Researcher: The starting design is a nanobody against a protein-tyrosine-phosphatase from Planococcaceae. Residues are numbered sequentially along each chain, with no antibody numbering scheme.

Target: MTMSRTTYEPLIDGKVYMGGIDAIEEAYEKENIDQFFDLRGSKDELPHDKSVDASLRDGNEVEDLRDAATRMKEALEEGKTIYFHCNTGRGRTGAMAAALLMELGEVETVEEAMERAKEARDVVSIRPNFEEALQTMYPKK

Starting nanobody: EVQLVESGGGLVQTGDSLRLSCAASGSKRIFLQVAWFRQAPGKQRELVARVAFLGKAVYADFAKVRFTISRDTAKQTVYLQMSSLRPEDTAVYYCAVELGPELYWGQGTQVTVSS

The predicted pose of the binder on its target:
């Protein structure tokens, strides 16, 4: 485990960012983030005035990913710049990145989506339960 | 409410080119994906091409070489440049845009390609 909590990368430069919880203030200042999406499965409080709760819960992965994706798409349709994170920006964050790429039509398969997420943020490491959820949401045709 | 108006269709000959336009109005929101579909008489509506949020274009096999989709987000306009038209391209062409959970359609523009 390195400094992943304190780093962030663009998924879509100028529009969509992802990273660790400790990179929020830097991203806010440098990228003009309009809305943060907190993906942590549980939390005592939100880390920023512009944060919203978008928990990706174990055992509810498909529903939670769909809800978060819908809200992020709405933010993008309004012209907002967004940032999503968990603690380290690796697991839940990577799964969310893959789901959003599928929802925006940028990739054709979950495998491609996960590859693109890892290319954007090298520390991405999507857990098996979230990978299974992605395959359920976006089955091969 | 979002309204889409297609234009640029018409009667042309085999080998001709046409440029279709689709003007969107009624919303200040950014469309995440935009597309052209077509429907020939007696057939199902089929995708011609779509443009993803970042500008990635995806084409049906019949369109890959001959058609080009593009968008101008500032003008809220979607284009389809069609070249080397054939009689089998005869159809009503519809634009579509994604906004929220909804897909919005234009009224369509007729393209007729004669021998």
């Amino acid at each position: 485990m390195t400094m992943s909590r304190t780093t962030y990368e663009p998924l879509i430069d100028g529009k969509v960012y992802m990273g660790g919880i400790d990179a929020i203030e830097e991203a806010y200042e440098k990228e003009n983030i309009d809305q943060f999406f907190d993906l942590r499965g549980s939390k005592d409080e939100l880390p920023h005035d512009k944060s919203v709760d978008a928990s990706l819960r174990d055992g509810n992965e498909v529903e939670d990913l769909r809800d978060a994706a819908t809200r992020m798409k709405e933010a993008l349709e309004e012209g907002k710049t967004i940032y999503f994170h968990c603690n380290t920006g690796r697991g839940r964050t990577g799964a969310m990145a893959a789901a959003l790429l599928m929802e925006l039509g940028e990739v054709e398969t979950v495998e491609e989506a996960m590859e693109r997420a890892k290319e954007a943020r090298d520390v991405v490491s999507i857990r098996p339960n979230f990978e299974e959820a992605l395959q359920t949401m976006y089955p091969k045709k | 409410e979002v309204q889409l108006v297609e234009s640029g269709g018409g009667l042309v000959q085999t080998g001709d080119s046409l440029r279709l336009s689709c003007a969107a109005s009624g919303s200040k929101r950014i469309f995440l994906q935009v597309a052209w579909f077509r429907q020939a008489p007696g057939k199902q509506r089929e995708l011609v091409a779509r443009v993803a949020f970042l500008g990635k274009a995806v084409y049906a096999d019949f369109a890959k070489v001959r058609f080009t989709i593009s968008r101008d987000t500032a003008k809220q306009t979607v284009y389809l440049q069609m070249s080397s038209l054939r009689p089998e391209d005869t159809a009503v062409y519809y634009c579509a845009v994604e906004l929220g959970p909804e897909l919005y359609w234009g009224q369509g523009t007729q393209v007729t390609v004669s021998s």

How does it sit?

Modeller: The structures and effects here all come from structure prediction, with no binding measurements behind them. CDR1 and CDR3 meet a target helix. The binder's Arg29, Ile30, Leu32, Leu99 and Gly100 gather around the target's Glu77, while binder Glu98 forms a salt bridge with target Lys73. CDR2 follows the target's Leu104 to Glu108, with binder Arg50 and Lys56 pairing with acidic side chains.

Researcher: What impact does F53Y have on binding strength?

Modeller: Predicted strength is essentially unaffected, so the parent sequence stays. In CDR2, Phe53 lies against the target's Lys15, Leu76 and Leu104, and its backbone hydrogen-bonds to Leu104 and Glu106. Tyrosine keeps those bonds and both leucine contacts, trading Lys15 for Ile12. Its hydroxyl finds no hydrogen-bonding partner on the target, which may be why it adds nothing.

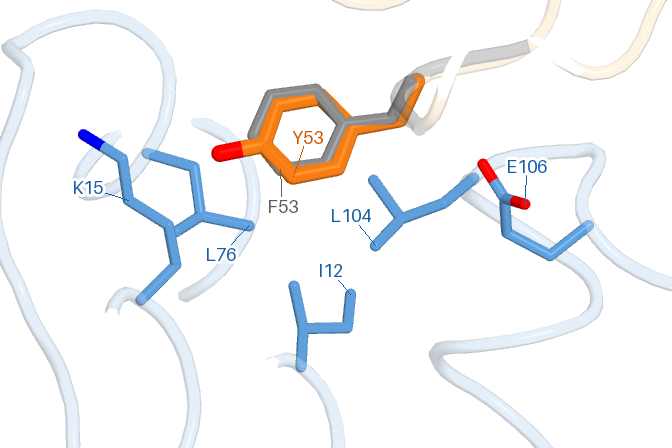
F53Y, with the old side chain in gray, the new one in orange, and target Ile12, Lys15, Leu76, Leu104 and Glu106 in blue. Here and below, any dashes link polar atoms that lie close in one sampled model; the discussion ignores those that don't recur across predictions.

Researcher: Does I30M/Q33P make the association less stable?

Modeller: Yes, far less stable in the prediction, which finds no reliable placement for the mutant. Both positions are in CDR1. In the parent sequence, Ile30 touches target Glu77 and makes a backbone hydrogen bond with it, while Gln33 contacts target Leu104 and bonds to the backbone of Glu103. Proline cannot offer that bond and may distort the loop, but methionine's share of the loss cannot be separated out.

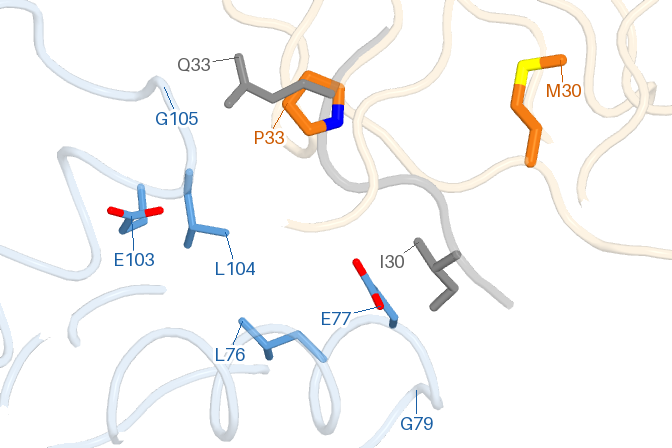
I30M/Q33P laid onto the parent sequence's pose, near target Glu77, Glu103 and Leu104.

Researcher: Is I30D an improvement?

Modeller: No, it is a predicted regression. Asp30 preserves the backbone bond to target Glu77 but loses isoleucine's packing against it. A carboxylate beside a glutamate is probably repelled, and it offers less nonpolar surface.

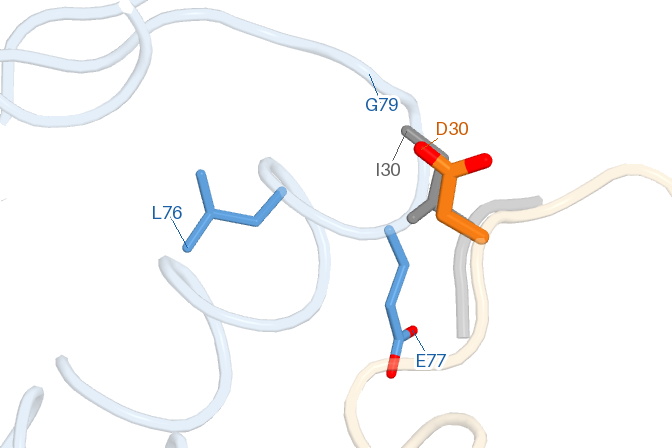
I30D beside target Leu76, Glu77 and Gly79.

Researcher: Does F53L reduce binding?

Modeller: No, it increases predicted binding, and this mutant becomes the parent sequence. Leu53 keeps the contact with target Lys15 and the backbone bond to Glu106, but gives up the ring's contacts with Leu76 and Leu104. The binder's Lys56 and Val58 now rest against target Glu108, while Arg50 loses its bonds to the target and Lys56 loses one to Glu106. A smaller hydrophobic side chain may let CDR2 settle more comfortably, though such mixed changes do not clearly explain the gain.

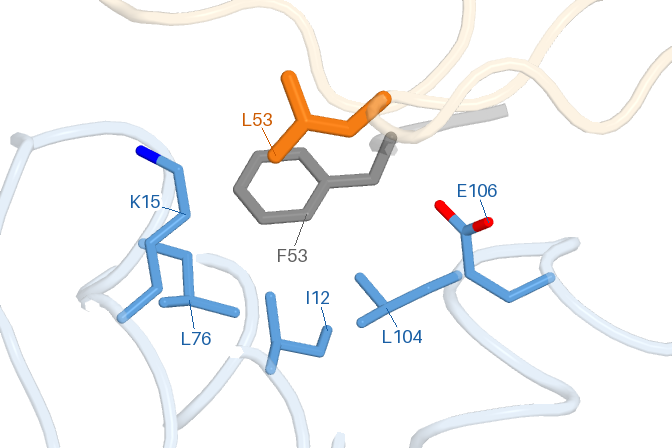
F53L among target Ile12, Lys15, Leu76, Leu104 and Glu106.

Researcher: How does L32Q affect binding strength?

Modeller: Predicted strength falls sharply, and the mutant has no dependable docking position. In the parent sequence, Leu32 of CDR1 nestles among the target's Leu76 and Leu104, along with Lys73 and Glu77, whose side chains have nonpolar stems. A polar amide is probably costly to bury there.

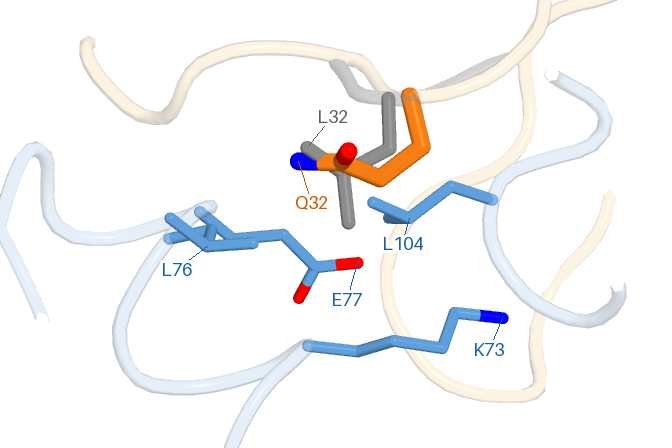
L32Q with target Lys73, Leu76, Glu77 and Leu104.

Researcher: Does I30T destabilize the association?

Modeller: No, computed stability is about the same, and the parent sequence is kept. Thr30 retains both the packing and the backbone bond with target Glu77. Threonine is branched like isoleucine and, unlike aspartate, uncharged, so some polarity seems acceptable here.

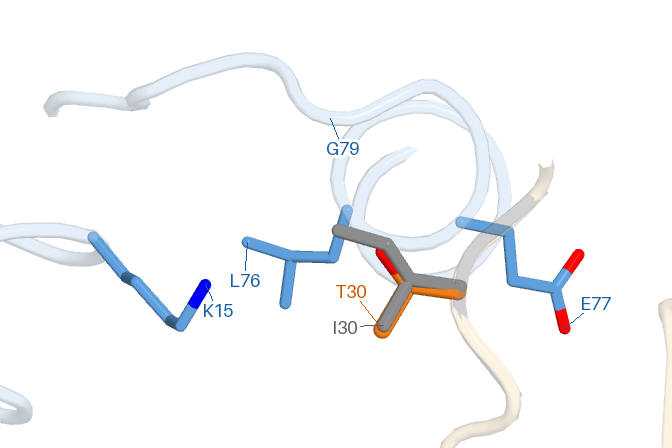
I30T near target Lys15, Leu76, Glu77 and Gly79.

Researcher: Does L99I represent an improvement?

Modeller: No, predicted binding is neither better nor worse, so leucine stays. Leu99 in CDR3 leans on target Glu77, whereas isoleucine, branching closer to the backbone, only grazes it. That suggests this particular contact contributes little.

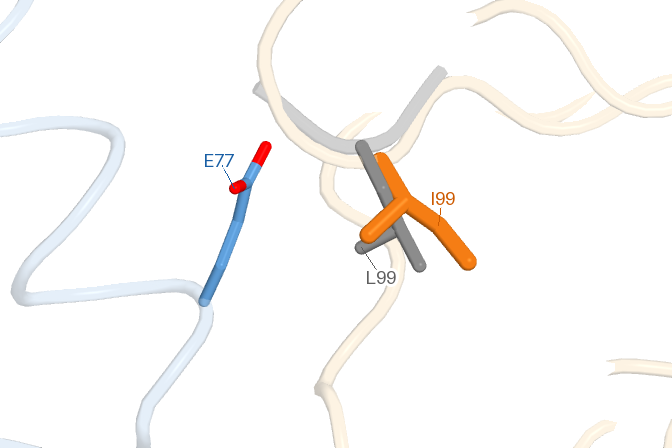
L99I next to target Glu77.

Researcher: Does G55K weaken binding?

Modeller: Yes, predicted binding drops greatly, with no trustworthy arrangement of the complex. Gly55 makes no lasting contact with the target, so lost contacts cannot explain it. It does sit between the binder's Leu54 and Lys56, which both engage the target. The loop may need a backbone shape that favors glycine, or lack room for lysine, however attractive a positive charge looks near an acidic surface.

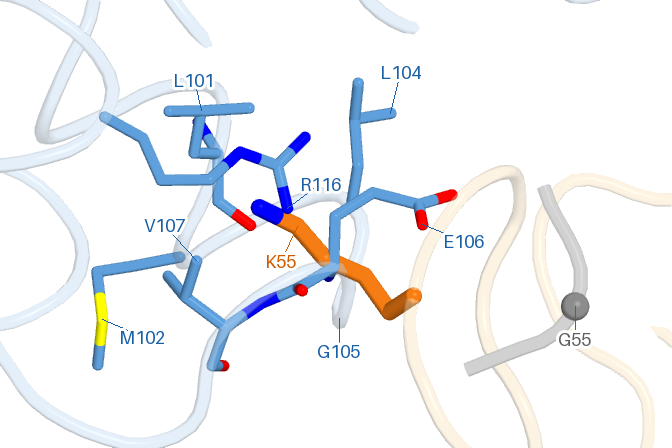
G55K laid onto the parent sequence's pose, near target Met102, Gly105, Glu106, Val107 and Arg116.

Researcher: What does I30V do to binding strength?

Modeller: It leaves predicted strength roughly unchanged, and isoleucine is retained. Val30 makes the same backbone bond and packing contact with target Glu77. Isoleucine's extra carbon appears dispensable, consistent with the threonine mutant.

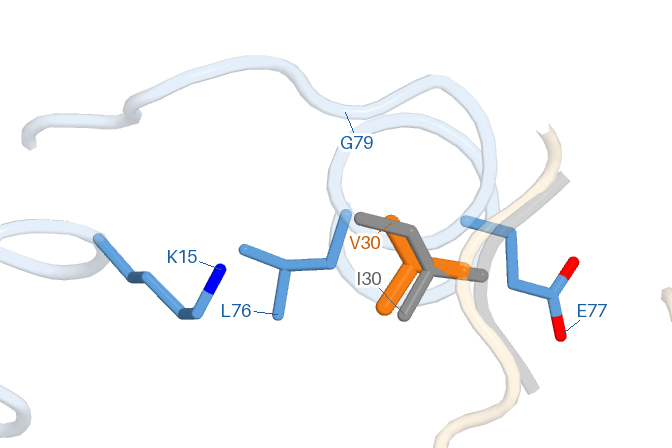
I30V near target Lys15, Leu76, Glu77 and Gly79.

Researcher: Does L53H make the association less stable?

Modeller: Yes, it is predicted to be much less stable. Leu53 lies against target Lys15 and makes a backbone bond to Glu106, but histidine only brushes those residues and the bond is gone. Phenylalanine and tyrosine both held this site, so imidazole's polarity is a likelier problem than its size.

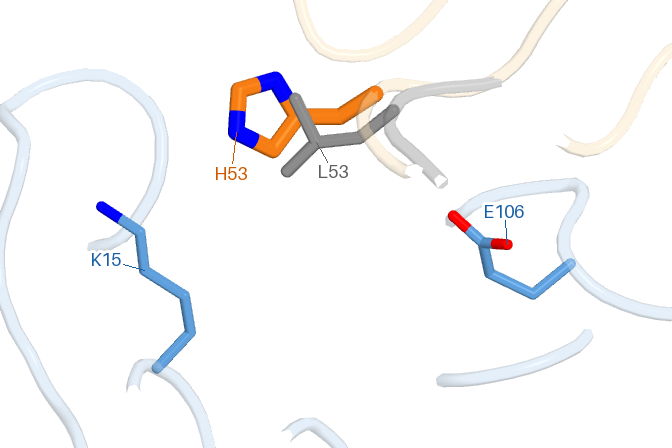
L53H with target Lys15 and Glu106.

Researcher: Is G100S/P101S an improvement?

Modeller: Yes, it is a predicted improvement, and both mutations enter the parent sequence. In CDR3, Ser100 keeps the backbone bond that glycine made to target Glu77. Pro101 had no consistent contact, while Ser101 comes lightly against target Thr70 and Lys73. Small polar side chains may suit this charged helix face, or the loop may take a better shape. Neither mutation can be credited alone.

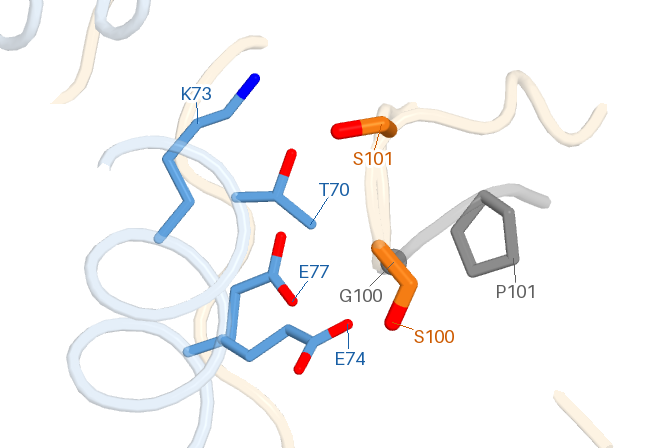
G100S/P101S alongside target Thr70, Lys73, Glu74 and Glu77.

Researcher: Does L54S reduce binding?

Modeller: No, modelled binding increases, and the parent sequence takes up Ser54. Leu54 in CDR2 rested against target Ile12 and Glu106. Serine gives up that packing, keeps the backbone bond to Glu106 and adds a side-chain hydrogen bond to it. The binder's Arg50 regains its bond to the target's Gly105 backbone and its salt bridge with Glu108, and Leu53 reaches target Leu76. Some contacts go, including the bond from binder Gln33 to target Glu103. A small hydrogen-bond donor seems to suit this acidic loop better than leucine does.

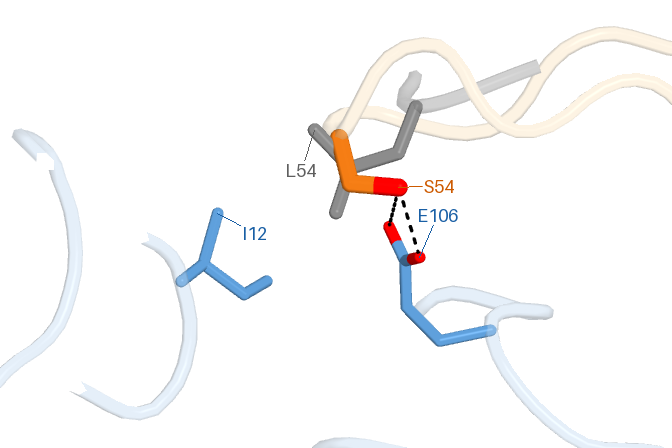
L54S with target Ile12 and Glu106.

Researcher: What impact does Q33M have?

Modeller: Predicted binding strength is largely unaffected, so glutamine stays. By now Gln33 only packs against target Leu104, and methionine makes no persistent contact at all. That packing therefore seems to matter little.

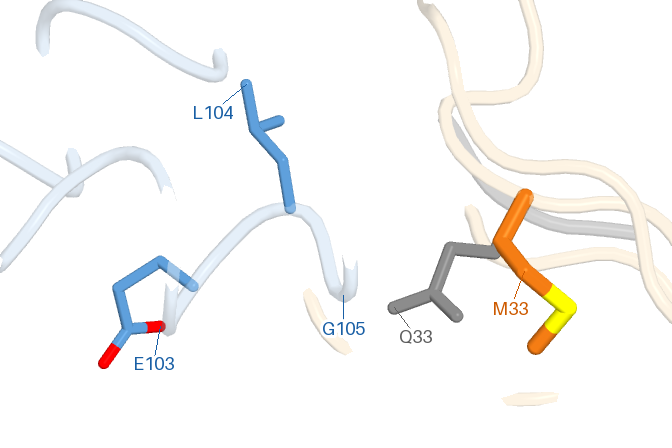
Q33M near target Glu103, Leu104 and Gly105.

Researcher: Does L53S destabilize the association?

Modeller: Yes, severely in the prediction, which cannot place the mutant with any certainty. Leu53 spans target Lys15 and Leu76 while its backbone bonds to Glu106. Serine is probably too small and polar to cover that patch. Together with histidine, it points to a need for hydrophobic bulk here.

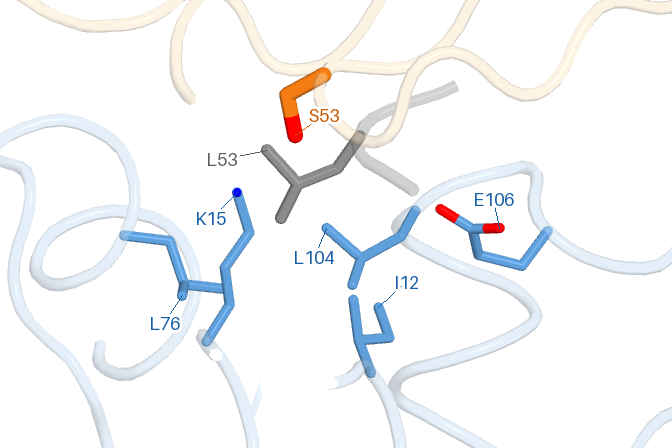
L53S laid onto the parent sequence's pose, among target Ile12, Lys15, Leu76, Leu104 and Glu106.

Researcher: Does I30K/L99Y improve binding?

Modeller: No, it is a large predicted regression. Like the residues they replace, Lys30 and Tyr99 both lie against target Glu77, and position 30 keeps its backbone bond, though lysine gains no salt bridge. The binder's Ser101 loses a hydrogen bond to target Lys73 that is present in the parent sequence. Larger side chains might crowd the loops, but the contacts hardly explain so large a drop, and neither mutation can be singled out.

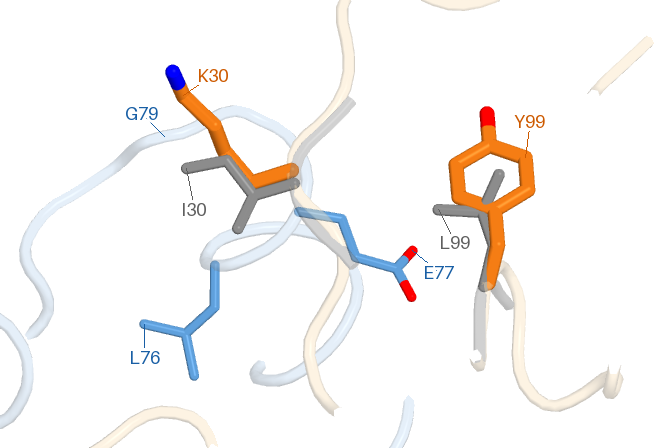
I30K/L99Y near target Leu76, Glu77 and Gly79.

Researcher: Which design comes out best overall?

Modeller: The one carrying F53L/L54S/G100S/P101S. It is predicted to bind far better than the start, and its modelled interface is confident.

Its sequence is: EVQLVESGGGLVQTGDSLRLSCAASGSKRIFLQVAWFRQAPGKQRELVARVALSGKAVYADFAKVRFTISRDTAKQTVYLQMSSLRPEDTAVYYCAVELSSELYWGQGTQVTVSS

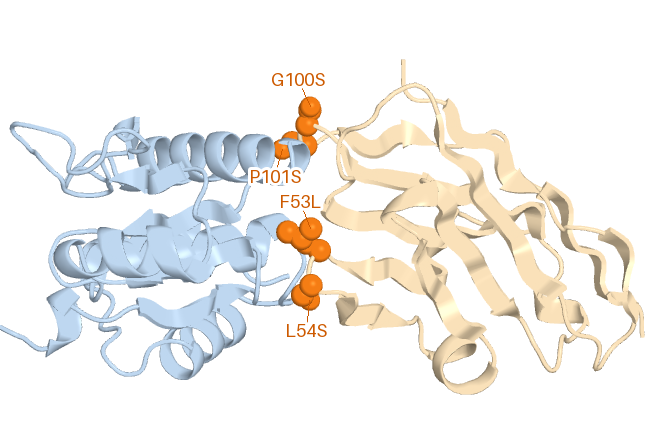
The final complex, with the target in pale blue, the binder in pale orange and the side chains that differ from the start as orange spheres.

Researcher: What does this target want from a binder?

Modeller: The predictions favor hydrophobic anchors surrounded by polar contacts. The binder's Leu32 and Leu53 cover the patch around target Leu76, and at 53 leucine does better than the aromatic residues. Position 30 suits a branched, uncharged side chain, whether isoleucine, valine or threonine, with its backbone bonded to target Glu77.

Along the target's acidic loop, they favor serine at binder position 54 to bond with Glu106, and glycine at 55, with Arg50 and Lys56 pairing with target Glu108 and Glu112. On the helix, binder Arg29 and Glu98 pair with target Glu77 and Lys73, although none of these four charged binder residues is varied. Serines at 100 and 101 are favored together, while 33 tolerates methionine and 99 isoleucine.

The predictions argue against glutamine at 32, histidine or serine at 53, aspartate at 30 and lysine at 55, and against the combinations I30M/Q33P and I30K/L99Y.